Engineer: The target is a type II toxin-antitoxin system PemK/MazF family toxin from Tractidigestivibacter.

Target sequence: MRPIVIIDERVSAVVAAKVTSAVPQERYLYCELADWQVEGLLRPSRAQVVPLFQVSRADVLRDTPLGTLTERDRVALQAALNAADGQGL

Starting minibinder: PPPPLVLYNIPPAKNEASLRPLPTAREVRDAFGEEGLERWRAVLREARERRGRPVRFRLQDEGGHAIVAEDEDALYRLMRRLVERRLARRAR

Predicted structure:
């Protein structure tokens, strides 16, 4: 199972940030999820902000969400997304 | 206040085929230069402004041939393919 956060959902496309507990790779940009445990994750985790991913709508398991980002993690993730967009990344 | 963000699972795939990376600005710049990046950004702006409507997008490949994407999902897949193809050629 792969955790994701849906960033944008359009008619035919879902754009998501991949969530991972793996060691961060230098070529990617991440946002650490400070409240991972209450958010339903099993390990300290981060959302990958660059690149974002296209996801098949049918593959998203919407009936069983893992959890909801806390306000501070939502704000931090949005800020990271905005910063990446402004920097042309 | 903005709506909350929800964490979902997706099933694993043998090669994670359901998660396809979108082209980054760096990749587009490396493949097609700054001018190509500006064209890509313009296409994305247009797609956002037409949200929820089927639209056709036209891109030119490296040979100047127009390639048409029928919606935003097809547009992302097409651009990913073009970037990968161009970067692979440059690496040789």
């Amino acid at each position: 199972m792969r955790p994701i956060v849906i960033i944008d959902e359009r008619v035919s496309a879902v754009v998501a940030a991949k969530v991972t507990s793996a060691v961060p790779q230098e070529r990617y940009l991440y946002c650490e999820l400070a409240d991972w445990q209450v958010e339903g994750l099993l390990r300290p985790s981060r959302a990958q902000v660059v690149p974002l991913f296209q996801v098949s709508r049918a593959d998203v398991l919407r009936d069983t969400p893992l959890g909801t980002l806390t306000e501070r993690d939502r704000v931090a993730l949005q800020a990271a997304l905005n910063a990446a967009d402004g920097q042309g990344l | 206040p903005p709506p909350p963000l929800v964490l979902y699972n997706i099933p694993p795939a043998k090669n994670e085929a359901s998660l396809r990376p979108l082209p980054t600005a760096r990749e587009v710049r490396d493949a097609f230069g700054e001018e190509g990046l500006e064209r890509w950004r313009a296409v994305l702006r247009e797609a956002r402004e037409r949200r929820g409507r089927p639209v056709r997008f036209r891109l030119q490949d490296e040979g100047g041939h127009a390639i048409v994407a029928e919606d935003e999902d097809a547009l992302y897949r097409l651009m990913r393919r073009l970037v990968e193809r161009r970067l692979a050629r440059r690496a040789r």

Analyst: All structures and binding effects here come from computation, not measurement.

Engineer: How does p.Asn9Trp with p.Glu16Trp compare with the starting binder?

Analyst: It probably underperforms. In the binder's long opening loop, Trp9 keeps a backbone hydrogen bond to target Leu61 and adds packing, while Trp16 still touches target Arg2 but loses glutamate's salt bridge. Either substitution could be responsible.

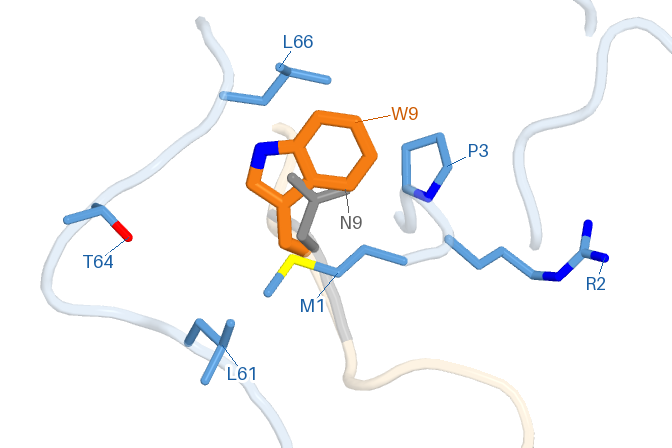
p.Asn9Trp near target Met1, Arg2 and Leu61, with the old side chain gray, the new one orange and target residues blue. These views use one predicted model apiece and draw its polar contacts as dashes; the text follows the consensus of the predictions, so the two can differ.

Engineer: How would you describe the impact of p.Asp73Trp on binding?

Analyst: Negligible, most likely. This third-helix position trades hydrogen bonds to target Gln54 for packing against Gln54, Val55 and Ser56, perhaps an even exchange.

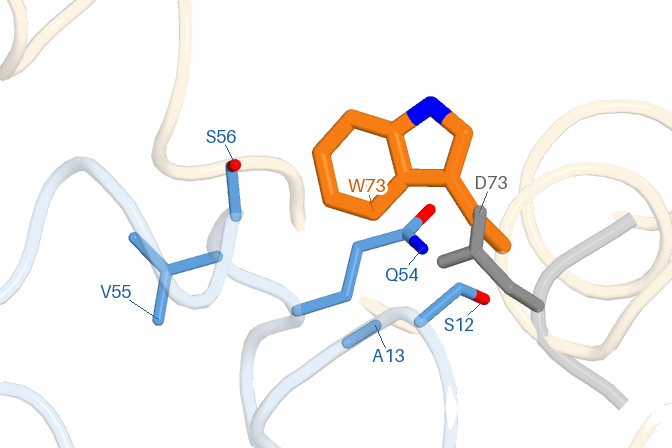
p.Asp73Trp near target Gln54, Val55 and Ser56.

Engineer: Say we introduce p.Glu16Asp and p.Arg51Lys. Gain, loss or no real change?

Analyst: No real change is predicted. The shorter Asp16 loses the salt bridge to target Arg2, and Lys51 gives up a marginal contact with target Glu9. Neither loop contact appears essential.

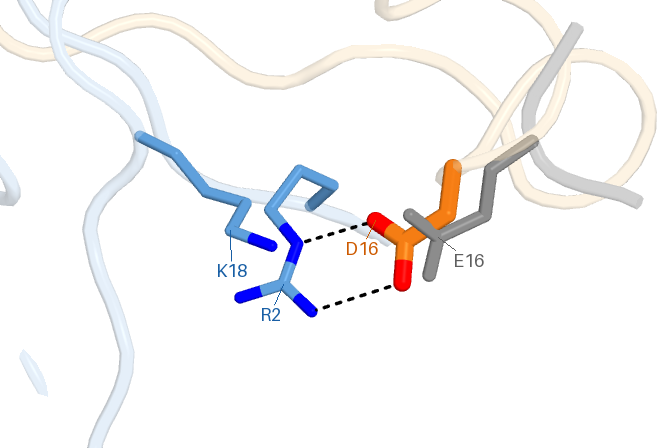
p.Glu16Asp near target Arg2 and Lys18.

Engineer: True or false: the p.Leu7Val variant is predicted to bind less tightly than the parent sequence.

Analyst: False; modelled binding is roughly equal. Valine no longer reaches target Val5, Glu39 or Leu41, but the backbone hydrogen bonds to Leu66 and Gly67 persist and may matter more.

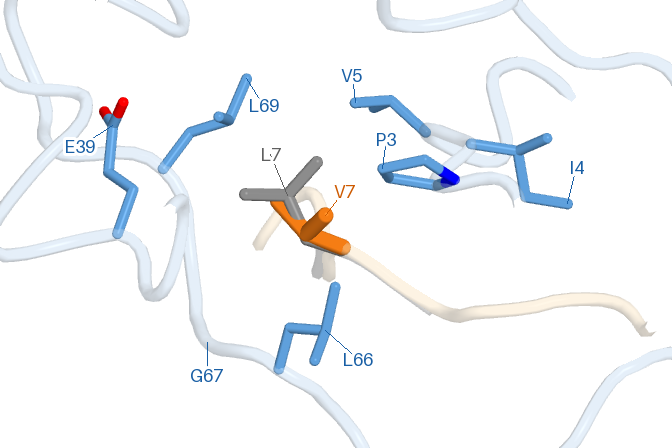
p.Leu7Val near target Val5, Leu66 and Gly67.

Engineer: Evaluate p.Leu5Phe against the parent sequence.

Analyst: It probably matches it. This loop residue keeps its contacts and also reaches target Ile7, Leu77 and Gln78. Why the extra packing brings no benefit is unclear.

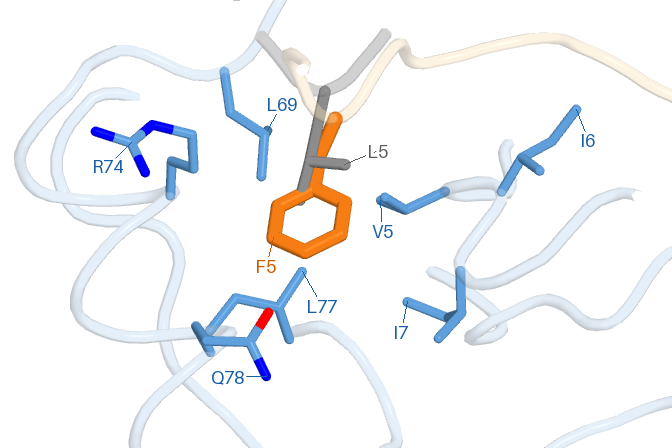
p.Leu5Phe near target Ile7, Leu77 and Gln78.

Engineer: What impact do p.Tyr8Gln and p.Arg20Lys have together?

Analyst: Negative, most likely. Both loop positions retain their backbone hydrogen bonds, but Gln8 loses tyrosine's contact with target Arg62, and Lys20 stops resting against target Gln54. Binder Ile10 also loses packing, so the pair may loosen the loop.

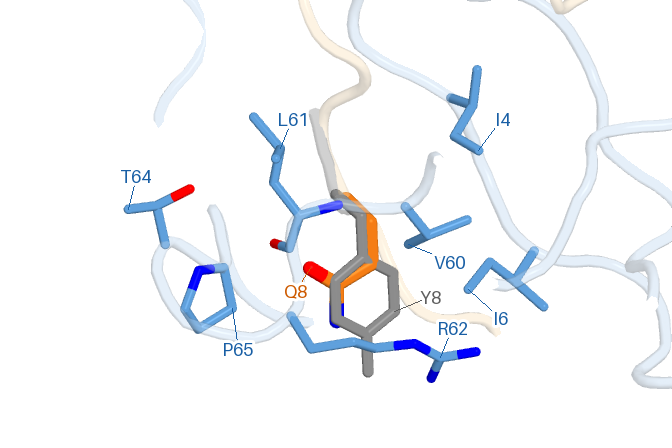
p.Tyr8Gln near target Ile6, Val60 and Arg62.

Engineer: Suppose we make p.Arg20Ala and p.Arg48Phe. Gain, loss or neither?

Analyst: A predicted loss. Ala20 keeps the backbone bond to target Gln54 but not the packing. In the second helix, Phe48 removes a positive charge near target Arg10, yet only grazes the surface. Lost packing may outweigh that relief, though neither substitution is tested alone.

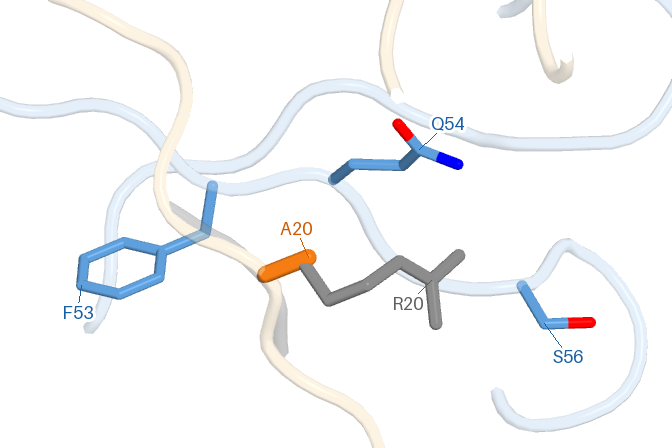
p.Arg20Ala near target Phe53 and Gln54.

Engineer: True or false: p.Ala25Leu weakens predicted binding.

Analyst: False; it is expected to bind far more tightly, and this variant becomes the parent sequence. In the first helix, alanine touches target Gly88 and Leu89; leucine also reaches Asp85. The larger hydrophobic side chain plausibly seats the helix better against the target's C-terminal end.

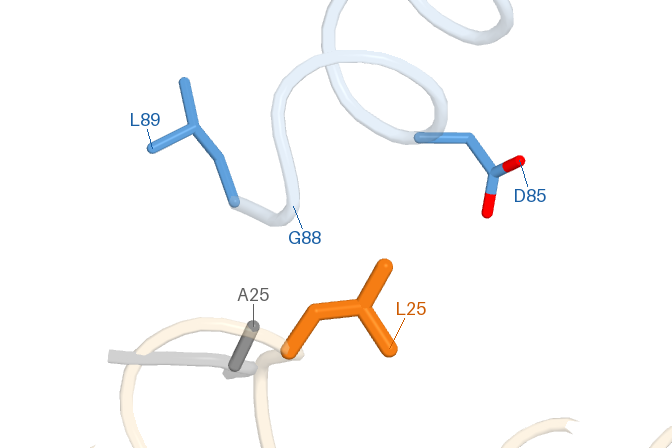
p.Ala25Leu near target Asp85, Gly88 and Leu89.

Engineer: How does p.Leu7Lys with p.Tyr76Gln compare with that new parent?

Analyst: It probably outperforms it, and both substitutions carry forward. The pose shifts: binder position 7 leaves the patch around target Val5, Leu66 and Leu69 to pair backbones with Ile6. Gln76, in the third helix, touches target Arg10 as tyrosine does. The rearranged loop may fit better, but neither substitution earns sole credit.

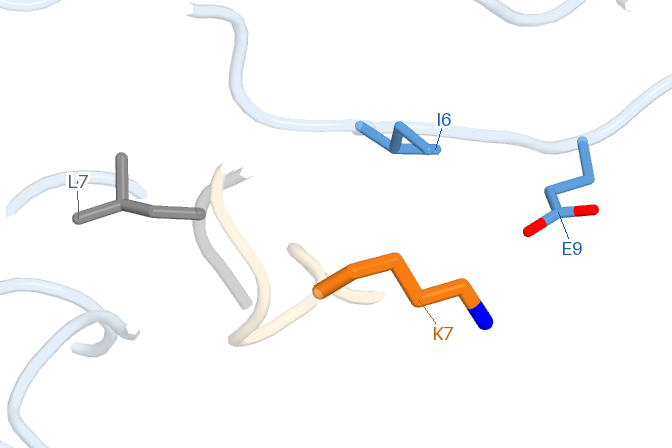
p.Leu7Lys near target Ile6 and Glu9, with the old binder overlaid on the new pose.

Engineer: How would you describe the effect of p.Lys7Arg?

Analyst: Most likely negligible. Arginine preserves the positive charge, along with the packing and backbone bond to target Ile6, so either side chain seems to serve.

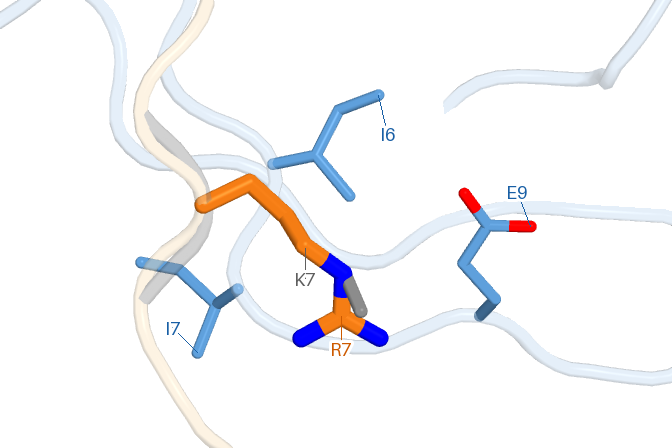
p.Lys7Arg near target Ile6, Ile7 and Glu9.

Engineer: Say we combine p.Lys7Phe and p.Asp71Ile. Gain, loss or no real change?

Analyst: A large predicted loss. In the parent sequence, Lys7 pairs with target Ile6, and loop residue Asp71 only brushes target Val11. The variant cannot be placed reliably on the target, so contacts offer no explanation.

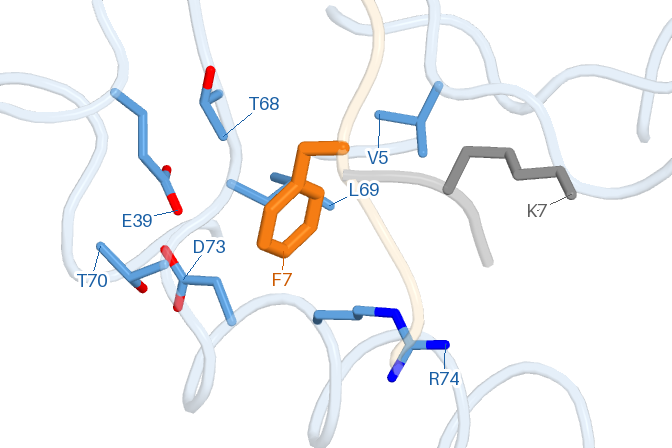
p.Lys7Phe overlaid on the parent's pose, near target Val5, Glu39 and Leu69.

Engineer: True or false: p.Arg29Asn lowers the expected affinity.

Analyst: True, it is predicted to bind less tightly. Arg29, in the first helix, hydrogen-bonds to the backbone of target Gly88, and asparagine seems too short to do so. Binder Leu25 and Arg41 also lose their hold on target Asp85.

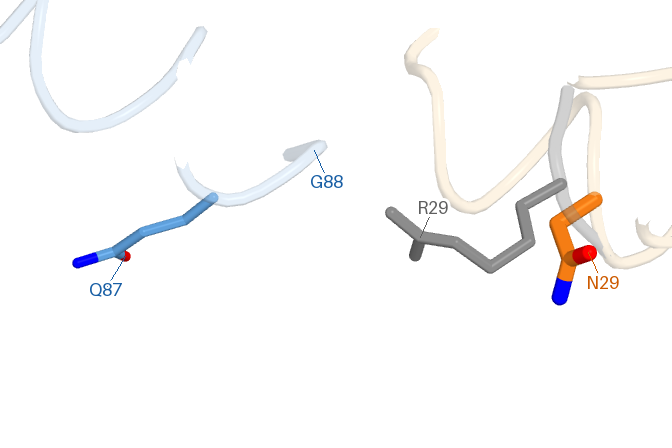
p.Arg29Asn near target Gln87 and Gly88.

Engineer: Evaluate p.Lys7Leu with p.Leu25Ala against the parent sequence.

Analyst: It probably underperforms by a wide margin. The pose shifts, returning Leu7 to its original patch around target Leu66, while Ala25 falls short of target Asp85. Binder Gln76 remains, suggesting that it cannot sustain the newer arrangement alone.

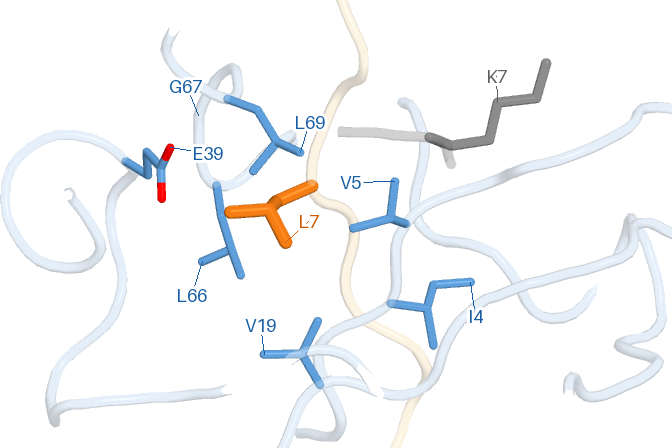
p.Lys7Leu near target Val5, Leu66 and Leu69, with the old binder overlaid on the new pose.

Engineer: What is the impact of p.Asn9Asp?

Analyst: Probably negligible. Both side chains merely skim the target around Gly67 and Thr68, so the added charge presumably has little to act on.

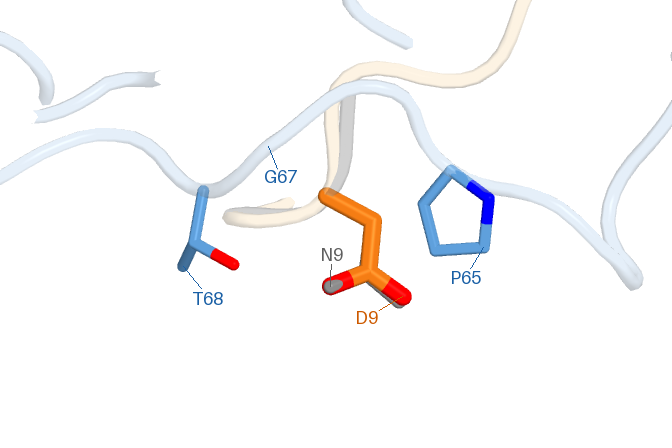
p.Asn9Asp near target Pro65, Gly67 and Thr68.

Engineer: Suppose we add p.Ile10Leu and p.Glu72Met. Gain, loss or neither?

Analyst: A computed loss. Leu10 keeps its backbone bonds while trading target Thr68 for Glu39 and Leu41. In the third helix, Met72 removes a like charge near target Asp8 but sacrifices the salt bridge to Arg10. That bridge may matter, though so could the altered loop packing.

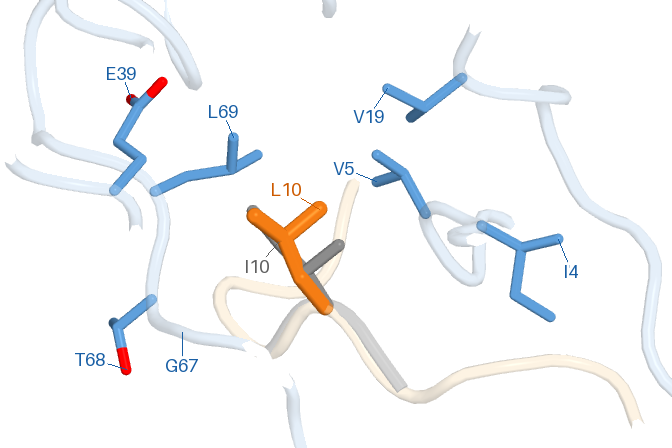
p.Ile10Leu near target Glu39, Thr68 and Leu69.

Engineer: True or false: p.Ala13Trp is predicted to bind less tightly than the parent sequence.

Analyst: True, and the predicted drop is large. Binder Ala13 lies against target Ile4 and pairs backbones with Arg2. Tryptophan makes no lasting contact and the pose shifts, suggesting that this stretch of loop cannot accommodate its bulk.

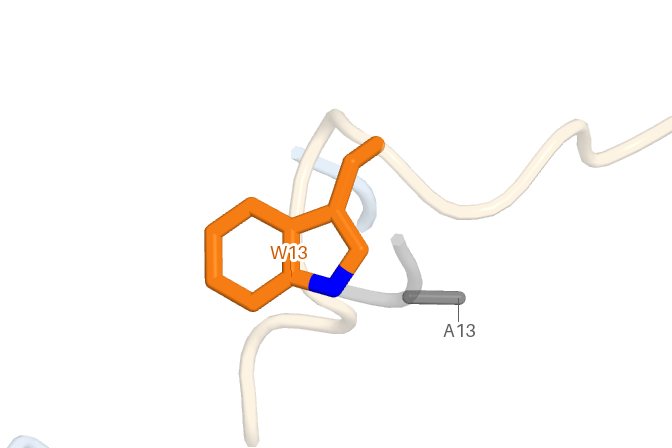
p.Ala13Trp with the old binder overlaid on the new pose and no target residue close enough to show.

Engineer: Which design comes out best overall?

Analyst: The one carrying p.Leu7Lys, p.Ala25Leu and p.Tyr76Gln. It is predicted to bind far better than the starting binder, with a confidently modelled interface.

Final sequence: PPPPLVKYNIPPAKNEASLRPLPTLREVRDAFGEEGLERWRAVLREARERRGRPVRFRLQDEGGHAIVAEDEDALQRLMRRLVERRLARRAR

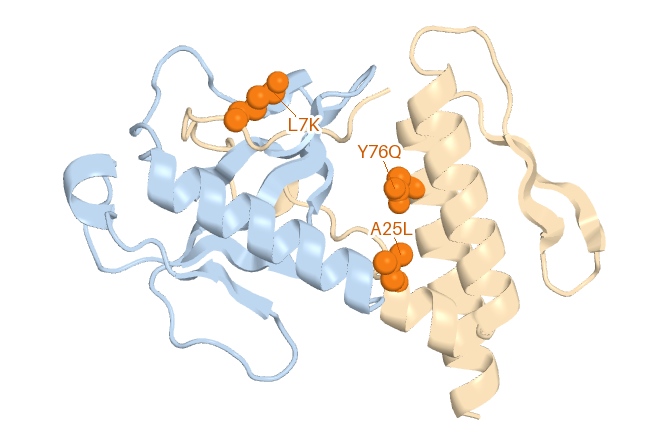
The final complex, with the target pale blue, the binder pale orange and the substituted side chains as orange spheres.

Engineer: What does this target want from a binder?

Analyst: The predictions favor an extended loop held by backbone hydrogen bonds, with binder Val6, Tyr8, Ile10, Leu19 and Leu22 supplying nonpolar packing. Within that loop, they favor lysine or arginine at position 7, beside target Ile6, and a small residue at 13.

At the target's C-terminal end, they favor leucine at binder position 25, the clearest single gain, and a long hydrogen-bond donor like arginine at 29. Binder Arg41 and Glu72 add salt bridges to target Asp85 and Arg10, respectively.

They argue against bulk at binder position 13 or a shorter side chain at 29. Replacing binder Tyr8, Ile10, Arg20 or Glu72, or putting a hydrophobic residue at 7 in the final design, also looks risky, though that evidence comes from paired substitutions. Extra packing alone does not reliably improve predicted binding.